# Editing a minibinder against acylphosphatase

Target, acylphosphatase from Neoptera: MPKECSNAKLVVLEKESPTHSDEQSENTATMASREIIHVEFEVYGKVQGVFFRKNTVDQASKLKLKGWCMNTPSGTVKGAMEGDAASIREMKHWLANVGSKMSRIDKAEFRNEKSISTFTFPNFSVRH

Starting minibinder, 85 residues: QRYREELRRELRRLRRLKRQGASREEGERQIRRIYRLRRRAAGGRISLYYYFLLAYYFFEVDDDEDDFEELVRYLIRVVEERRRQ

In silico complex, binder last:
Amino acid sequence: MPKECSNAKLVVLEKESPTHSDEQSENTATMASREIIHVEFEVYGKVQGVFFRKNTVDQASKLKLKGWCMNTPSGTVKGAMEGDAASIREMKHWLANVGSKMSRIDKAEFRNEKSISTFTFPNFSVRH
Amino acid sequence: QRYREELRRELRRLRRLKRQGASREEGERQIRRIYRLRRRAAGGRISLYYYFLLAYYFFEVDDDEDDFEELVRYLIRVVEERRRQ
């Protein structure tokens, strides 16, 4: 229960512990020093059968992004990507305007953009 | 029907040449063979785009079974759509 996990545990405090303060400080600094943008995408156009997924993996890996991409039954490529803001901006541009050599991109959509504290994916890969 | 099986057979041959590290000349010969097969099946001229798509596959991307099967399905669908016109 969210409210049961509650600031009420602050009430059960033992003595102030340097370890507790250090842990909070370390966690805060870690989160602040490693801002990660998470965003989901879908790309429309001639993007299946032309190695778009392969090139998305290669470009994302070059930019040190983590995530995934897959073909959809409707003929698009969708996925998610996570990384620093600069790399995410660069990947958005690539997905919207560049793509694989033999593709034609009609549009790219981006959804659910948010900051997260830790990566949720270990690498960038194709999902099936 | 016969075209689909022949196209698949010739595309798999192209994939074998790619996996074996065949020469540029061997690869180009097989690509031309596939392109001519598609021209015959389509009943006329088709875009050089499809020649260059096969060359891109053969020379520029790493082999991957899922990407290859997607290419095969795509190439078959394009000809079938053209024949309905």

The site centers on a target loop, Gln48 to Phe51, with Lys46 and Asn71 on strands, Arg53 to Asn55 on a helix, and Lys101 and Met102 on another loop. The binder meets it with helices 3 and 4 and their connecting loop. Every structure here is predicted, and every effect comes from a computed interface score, not a measurement. Each design is compared with the parent sequence, the best so far.

## L53R + Y56W

Problem: In binder helix 3, Leu53 contacts target Val50, Phe51 and Met102, while Tyr56 contacts Phe51, Lys101 and Met102 and hydrogen-bonds to Asn55. What do arginine and tryptophan do here?

Solution: The calculation strongly disfavors the pair and finds no reliable binding arrangement. Buried charge or excess bulk could be responsible; the edits are not separated.

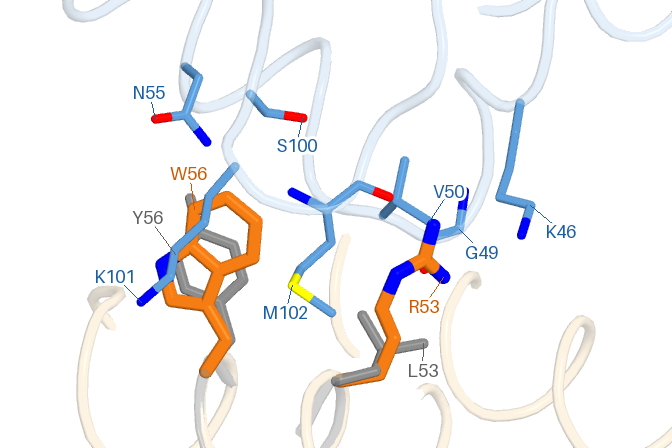
L53R + Y56W laid onto the parent's pose near target Val50, Asn55 and Met102, with old side chains gray, new ones orange and target residues blue. The close-ups each come from a single predicted structure, whose polar contacts are dashed; only those that persist from model to model count as bonds in the text.

## Y56M + D66A

Problem: Binder Tyr56 bonds to target Asn55, and Asp66 in helix 4 to target His128. Can methionine and alanine replace them?

Solution: This design is far less likely to bind, by the model, and its placement is uncertain. Losing either hydrogen bond, or the ring, may matter.

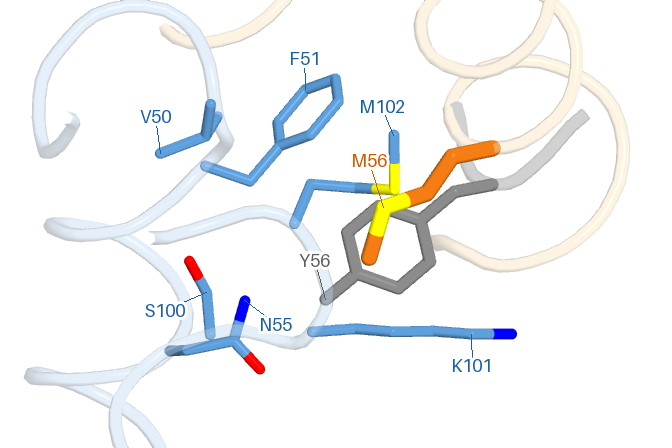
Y56M near target Phe51, Asn55 and Met102.

## E70K

Problem: Glu70 in binder helix 4 touches target Gln48, hydrogen-bonds to Asn71 and the Gly49 backbone, and forms a salt bridge with Arg53. What if its charge is reversed?

Solution: The design scores far below the parent sequence, without a dependable pose. Lysine's charged tip cannot accept hydrogen bonds and probably repels target Arg53.

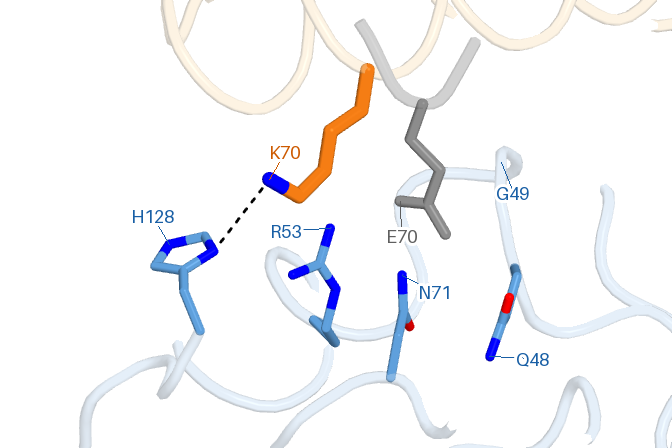
E70K near target Gly49, Arg53 and Asn71.

## L71V

Problem: Leu71 in binder helix 4 rests against target Phe51. How does valine compare?

Solution: A much weaker binder is expected, with no clear docking position. The shorter side chain may fail to reach the ring.

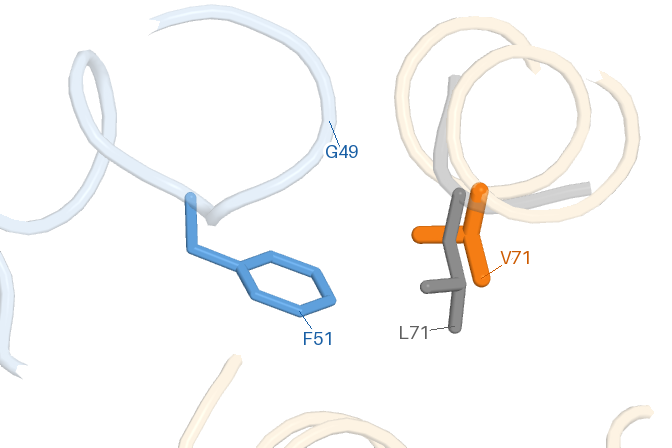
L71V beside target Gly49 and Phe51.

## Y56L

Problem: Binder Tyr56 touches target Phe51, Asn55, Lys101 and Met102. What happens with leucine?

Solution: The calculation disfavors it. Leucine keeps target Phe51 and Met102 but loses Lys101 and Asn55, while binder Val61 gains target Lys54. Tyrosine's reach and hydroxyl appear useful.

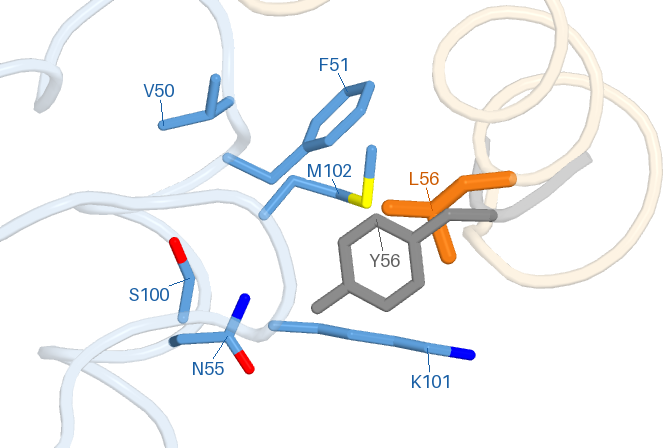
Y56L near target Phe51, Asn55, Lys101 and Met102.

## E70L

Problem: Binder Glu70 makes polar contacts with target Gly49, Arg53 and Asn71. Does leucine suit this spot?

Solution: By the model, binding is far less likely, and no trustworthy pose emerges. A hydrocarbon side chain presumably leaves those polar groups without a partner.

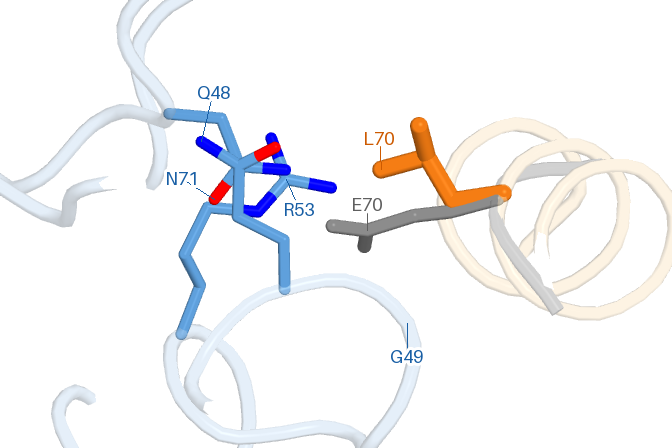
E70L near target Gly49, Arg53 and Asn71.

## L71M

Problem: Binder Leu71 contacts target Phe51. What does methionine change?

Solution: This design is expected to be a stronger binder and becomes the parent sequence. The partner is still target Phe51, so the gain may reflect a flexible, unbranched chain fitting the ring better.

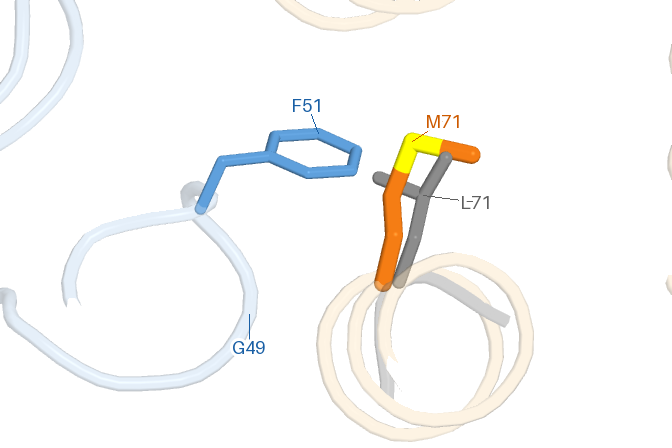
L71M beside target Gly49 and Phe51.

## D62M

Problem: Asp62, in the binder's loop, now only grazes target Lys54. Can it become methionine?

Solution: The design scores far below the parent sequence and cannot be placed reliably. So slight a contact hardly explains this; aspartate may shape the loop or attract the positively charged surface.

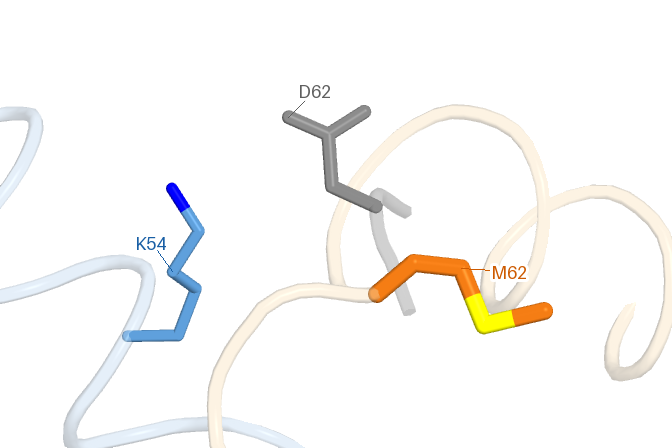
D62M near target Lys54.

## F52L

Problem: Phe52 in binder helix 3 brushes target Met102. What is leucine's effect?

Solution: The design scores about level with the parent sequence, which is retained. Leucine's contact is equally faint, suggesting a peripheral position.

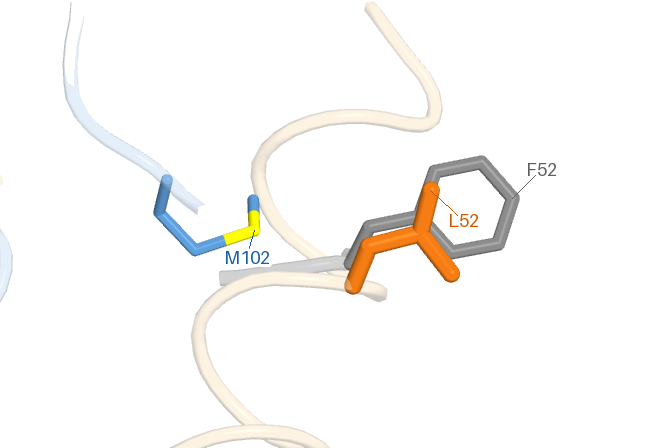
F52L near target Met102.

## Y49W

Problem: Tyr49 in binder helix 3 lies against target Lys46 and Met102, hydrogen-bonding to the latter's backbone. How does a larger ring fare?

Solution: A weaker binder is expected. Tryptophan keeps these interactions and adds target Val50, so the contacts do not explain the drop.

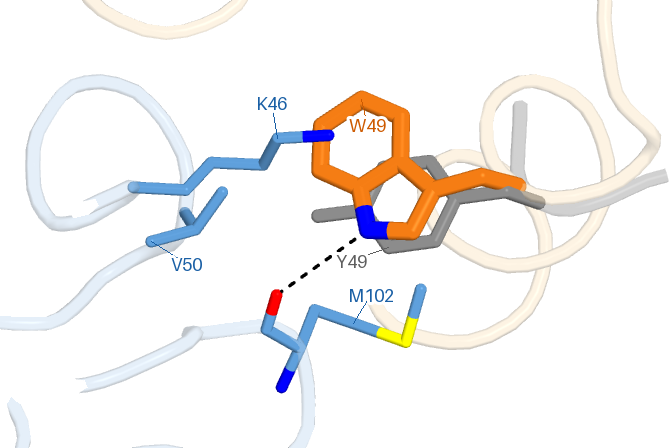
Y49W among target Lys46, Val50 and Met102.

## Y74M

Problem: Tyr74 in binder helix 4 leans on target Lys46. What follows from methionine?

Solution: Binding is about as likely as before, by the model, and the edit is not kept. Methionine touches target Gly49 instead, perhaps an even trade.

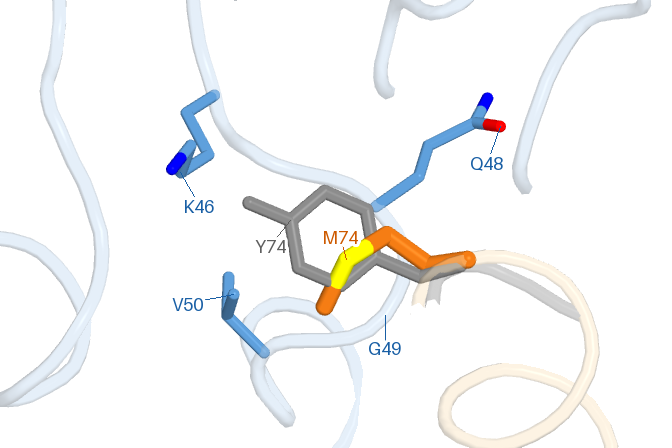
Y74M near target Lys46 and Gly49.

## V61A + E70R

Problem: Binder loop residue Val61 touches target Phe51, and binder Glu70 bonds with target Gly49, Arg53 and Asn71. What do alanine and arginine do together?

Solution: The pair is heavily disfavored by the calculation, leaving the pose unresolved. Arginine may repel target Arg53, as suggested for lysine, but trimming valine could also contribute.

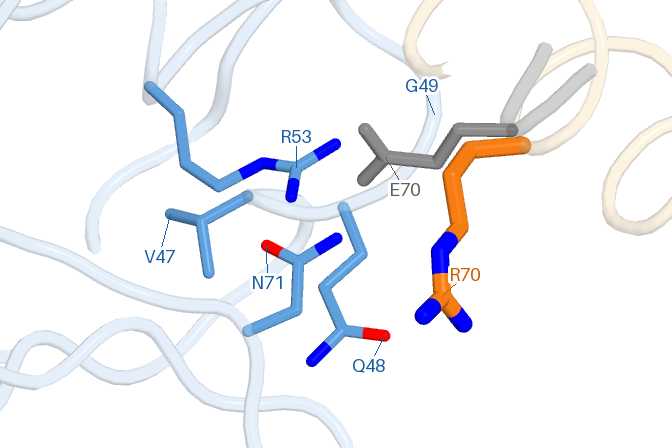
E70R near target Gly49, Arg53 and Asn71.

## V61D

Problem: Binder Val61 sits against target Phe51, near Lys54. Does aspartate fit there?

Solution: The design is expected to be a far weaker binder, with no credible placement. Stripping water from a charge beside the ring probably costs more than the nearby lysine repays.

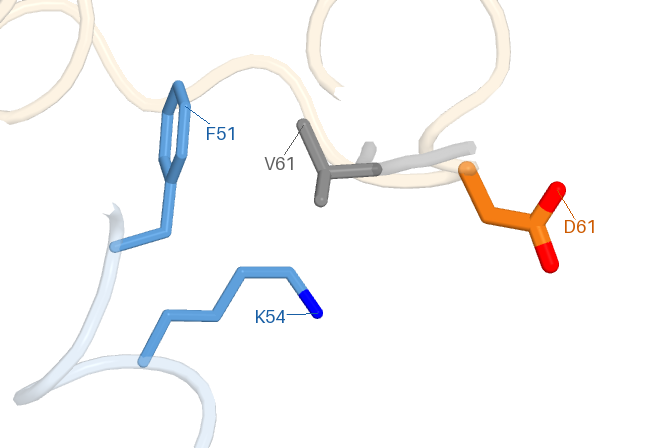
V61D near target Phe51 and Lys54.

## M71F

Problem: Binder Met71 meets target Phe51. What if one aromatic ring faces another?

Solution: The design scores below the parent sequence. Phenylalanine still touches target Phe51, but binder Leu53 no longer does, suggesting that the rigid ring disturbs neighboring packing.

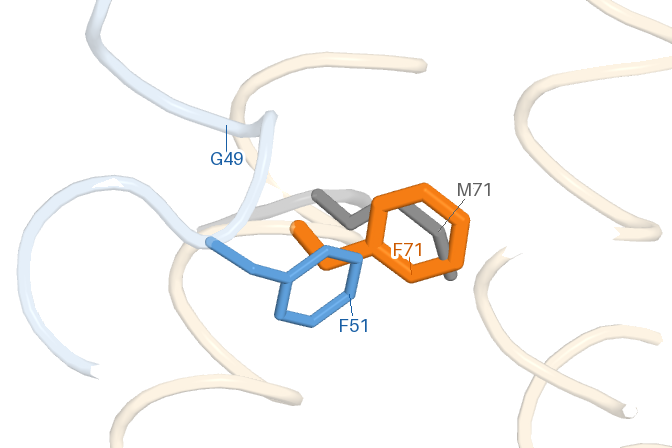
M71F beside target Gly49 and Phe51.

## E60G

Problem: Glu60 in binder helix 3 forms a salt bridge with target Lys101. What does glycine do?

Solution: The model makes binding much less likely and offers no firm pose. Glycine removes the charge and may also loosen the helix.

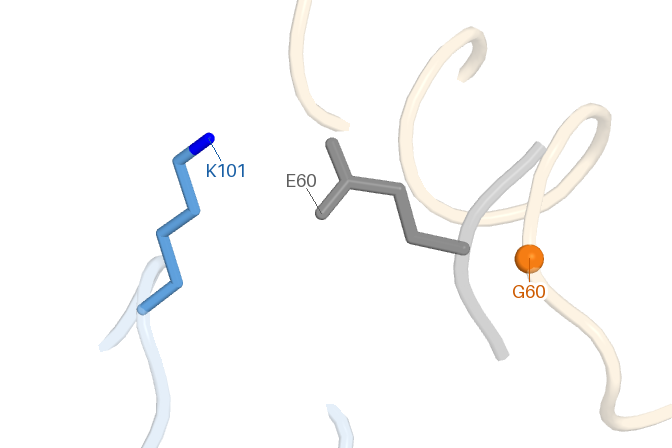
E60G near target Lys101.

## Y3W + L7I

Problem: Tyr3 and Leu7 in binder helix 1 have no persistent target contact. Do tryptophan and isoleucine make a difference?

Solution: The calculation favors the pair, and both join L71M in the parent sequence. Neither new residue steadily touches the target, although binder Tyr74 gains target Val50. Altered packing within the binder might be the cause, but neither edit can be credited alone.

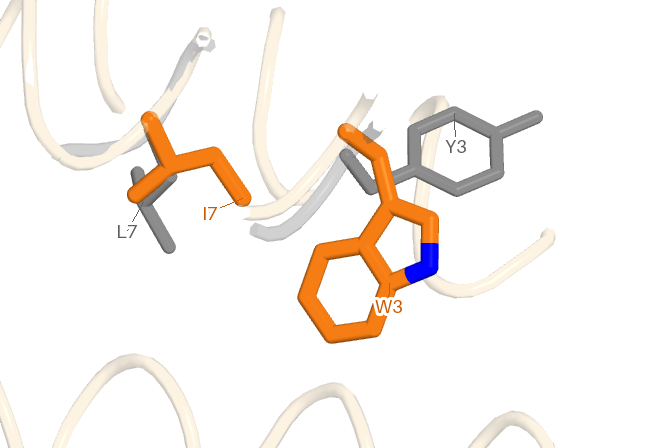
Y3W + L7I, with no target residue close enough to draw.

## D66N

Problem: Binder Asp66 touches and hydrogen-bonds to target His128. Can neutral, similarly shaped asparagine substitute?

Solution: This design scores far below the parent sequence. Asparagine holds no steady target contact; binder Val61 also loses target Lys54, and binder Glu70 loses target Gln48. The negative charge near target Arg53 may help seat the binder.

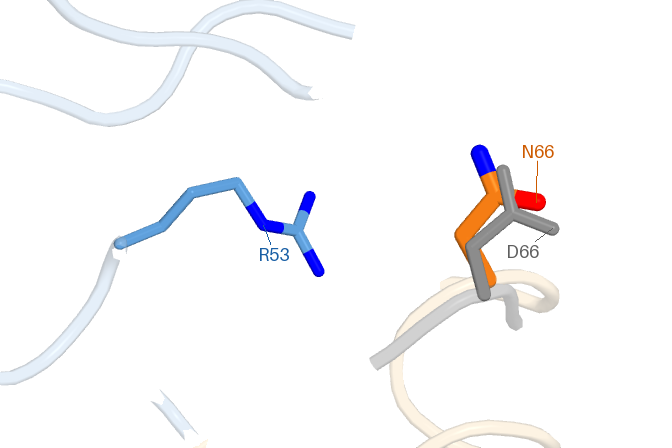
D66N near target Arg53, with the old binder laid onto the new pose.

## E70S

Problem: Binder Glu70 engages target Gln48, Gly49, Arg53 and Asn71. How does serine compare?

Solution: The design is more likely to bind, by the model, and becomes the parent sequence. Serine gives up target Gln48 and the Arg53 salt bridge but still hydrogen-bonds to Asn71 and the Gly49 backbone. Given the lysine and leucine results, a hydrogen-bonding oxygen seems to matter more here than negative charge.

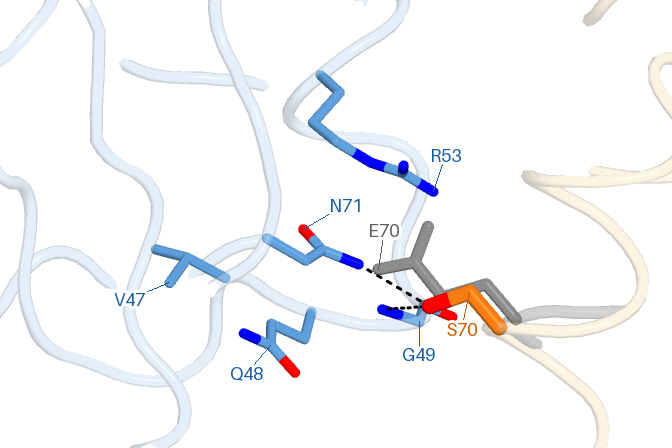
E70S near target Gly49, Arg53 and Asn71.

## D62E + Y74Q

Problem: Binder Asp62 skims target Lys54, while binder Tyr74 lies against target Lys46 and Val50. What do glutamate and glutamine bring?

Solution: A weaker binder is expected. Glu62 remains marginal, and Gln74 trades tyrosine's packing for a hydrogen bond to the target Gln48 backbone. Binder Tyr50 gains a bond to target Lys46, while binder Val61 loses target Lys54. Lost packing may outweigh the new bonds, though either edit could be responsible.

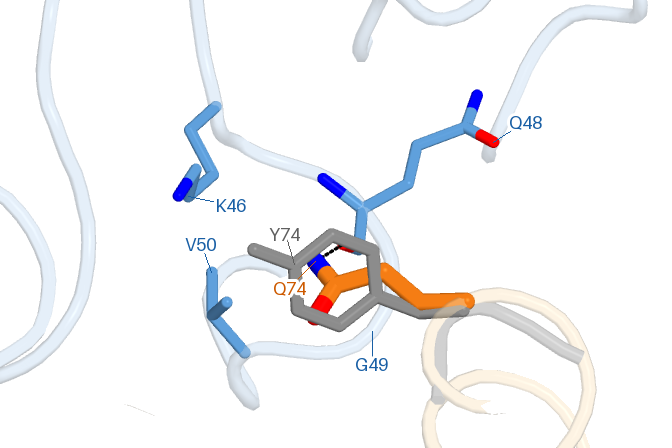
Y74Q near target Lys46, Gln48 and Val50.

## Y3W + L7I + E70S + L71M

The best design carries these four edits, scores far above the start and has a confidently predicted interface.

Final sequence: QRWREEIRRELRRLRRLKRQGASREEGERQIRRIYRLRRRAAGGRISLYYYFLLAYYFFEVDDDEDDFESMVRYLIRVVEERRRQ

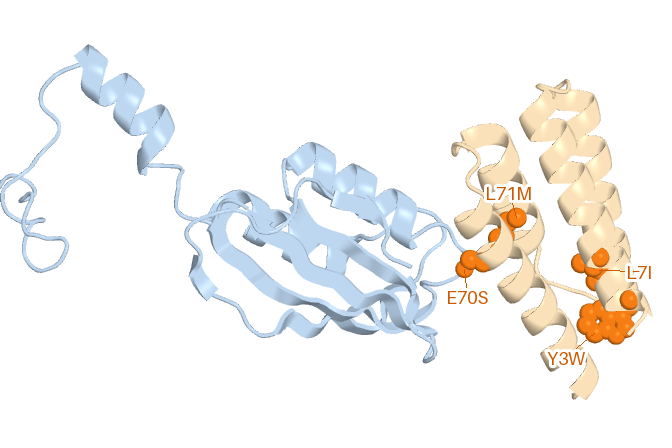
The final complex, with the target pale blue, the binder pale orange and side chains that differ from the start as orange spheres.

The predictions favor a hydrophobic cradle around target Phe51, formed by binder Leu53, Tyr56, Tyr57, Val61 and Met71. At binder position 71, flexible methionine is preferred to leucine, valine or phenylalanine. Tyrosines at 49 and 56 combine packing on target Met102 with hydrogen bonds, and position 74 accepts tyrosine or methionine.

Around this core, the model favors acidic binder residues: Glu60 pairs with target Lys101, Asp66 and Asp67 pair with target Arg53 in the final design, and Asp62 is worth retaining despite little contact. Binder position 70 does best with serine, which hydrogen-bonds to target Gly49 and Asn71. The predictions argue against neutralizing positions 60, 62 or 66, adding charge to the cradle, enlarging Tyr49, or placing a positive or hydrophobic side chain at position 70.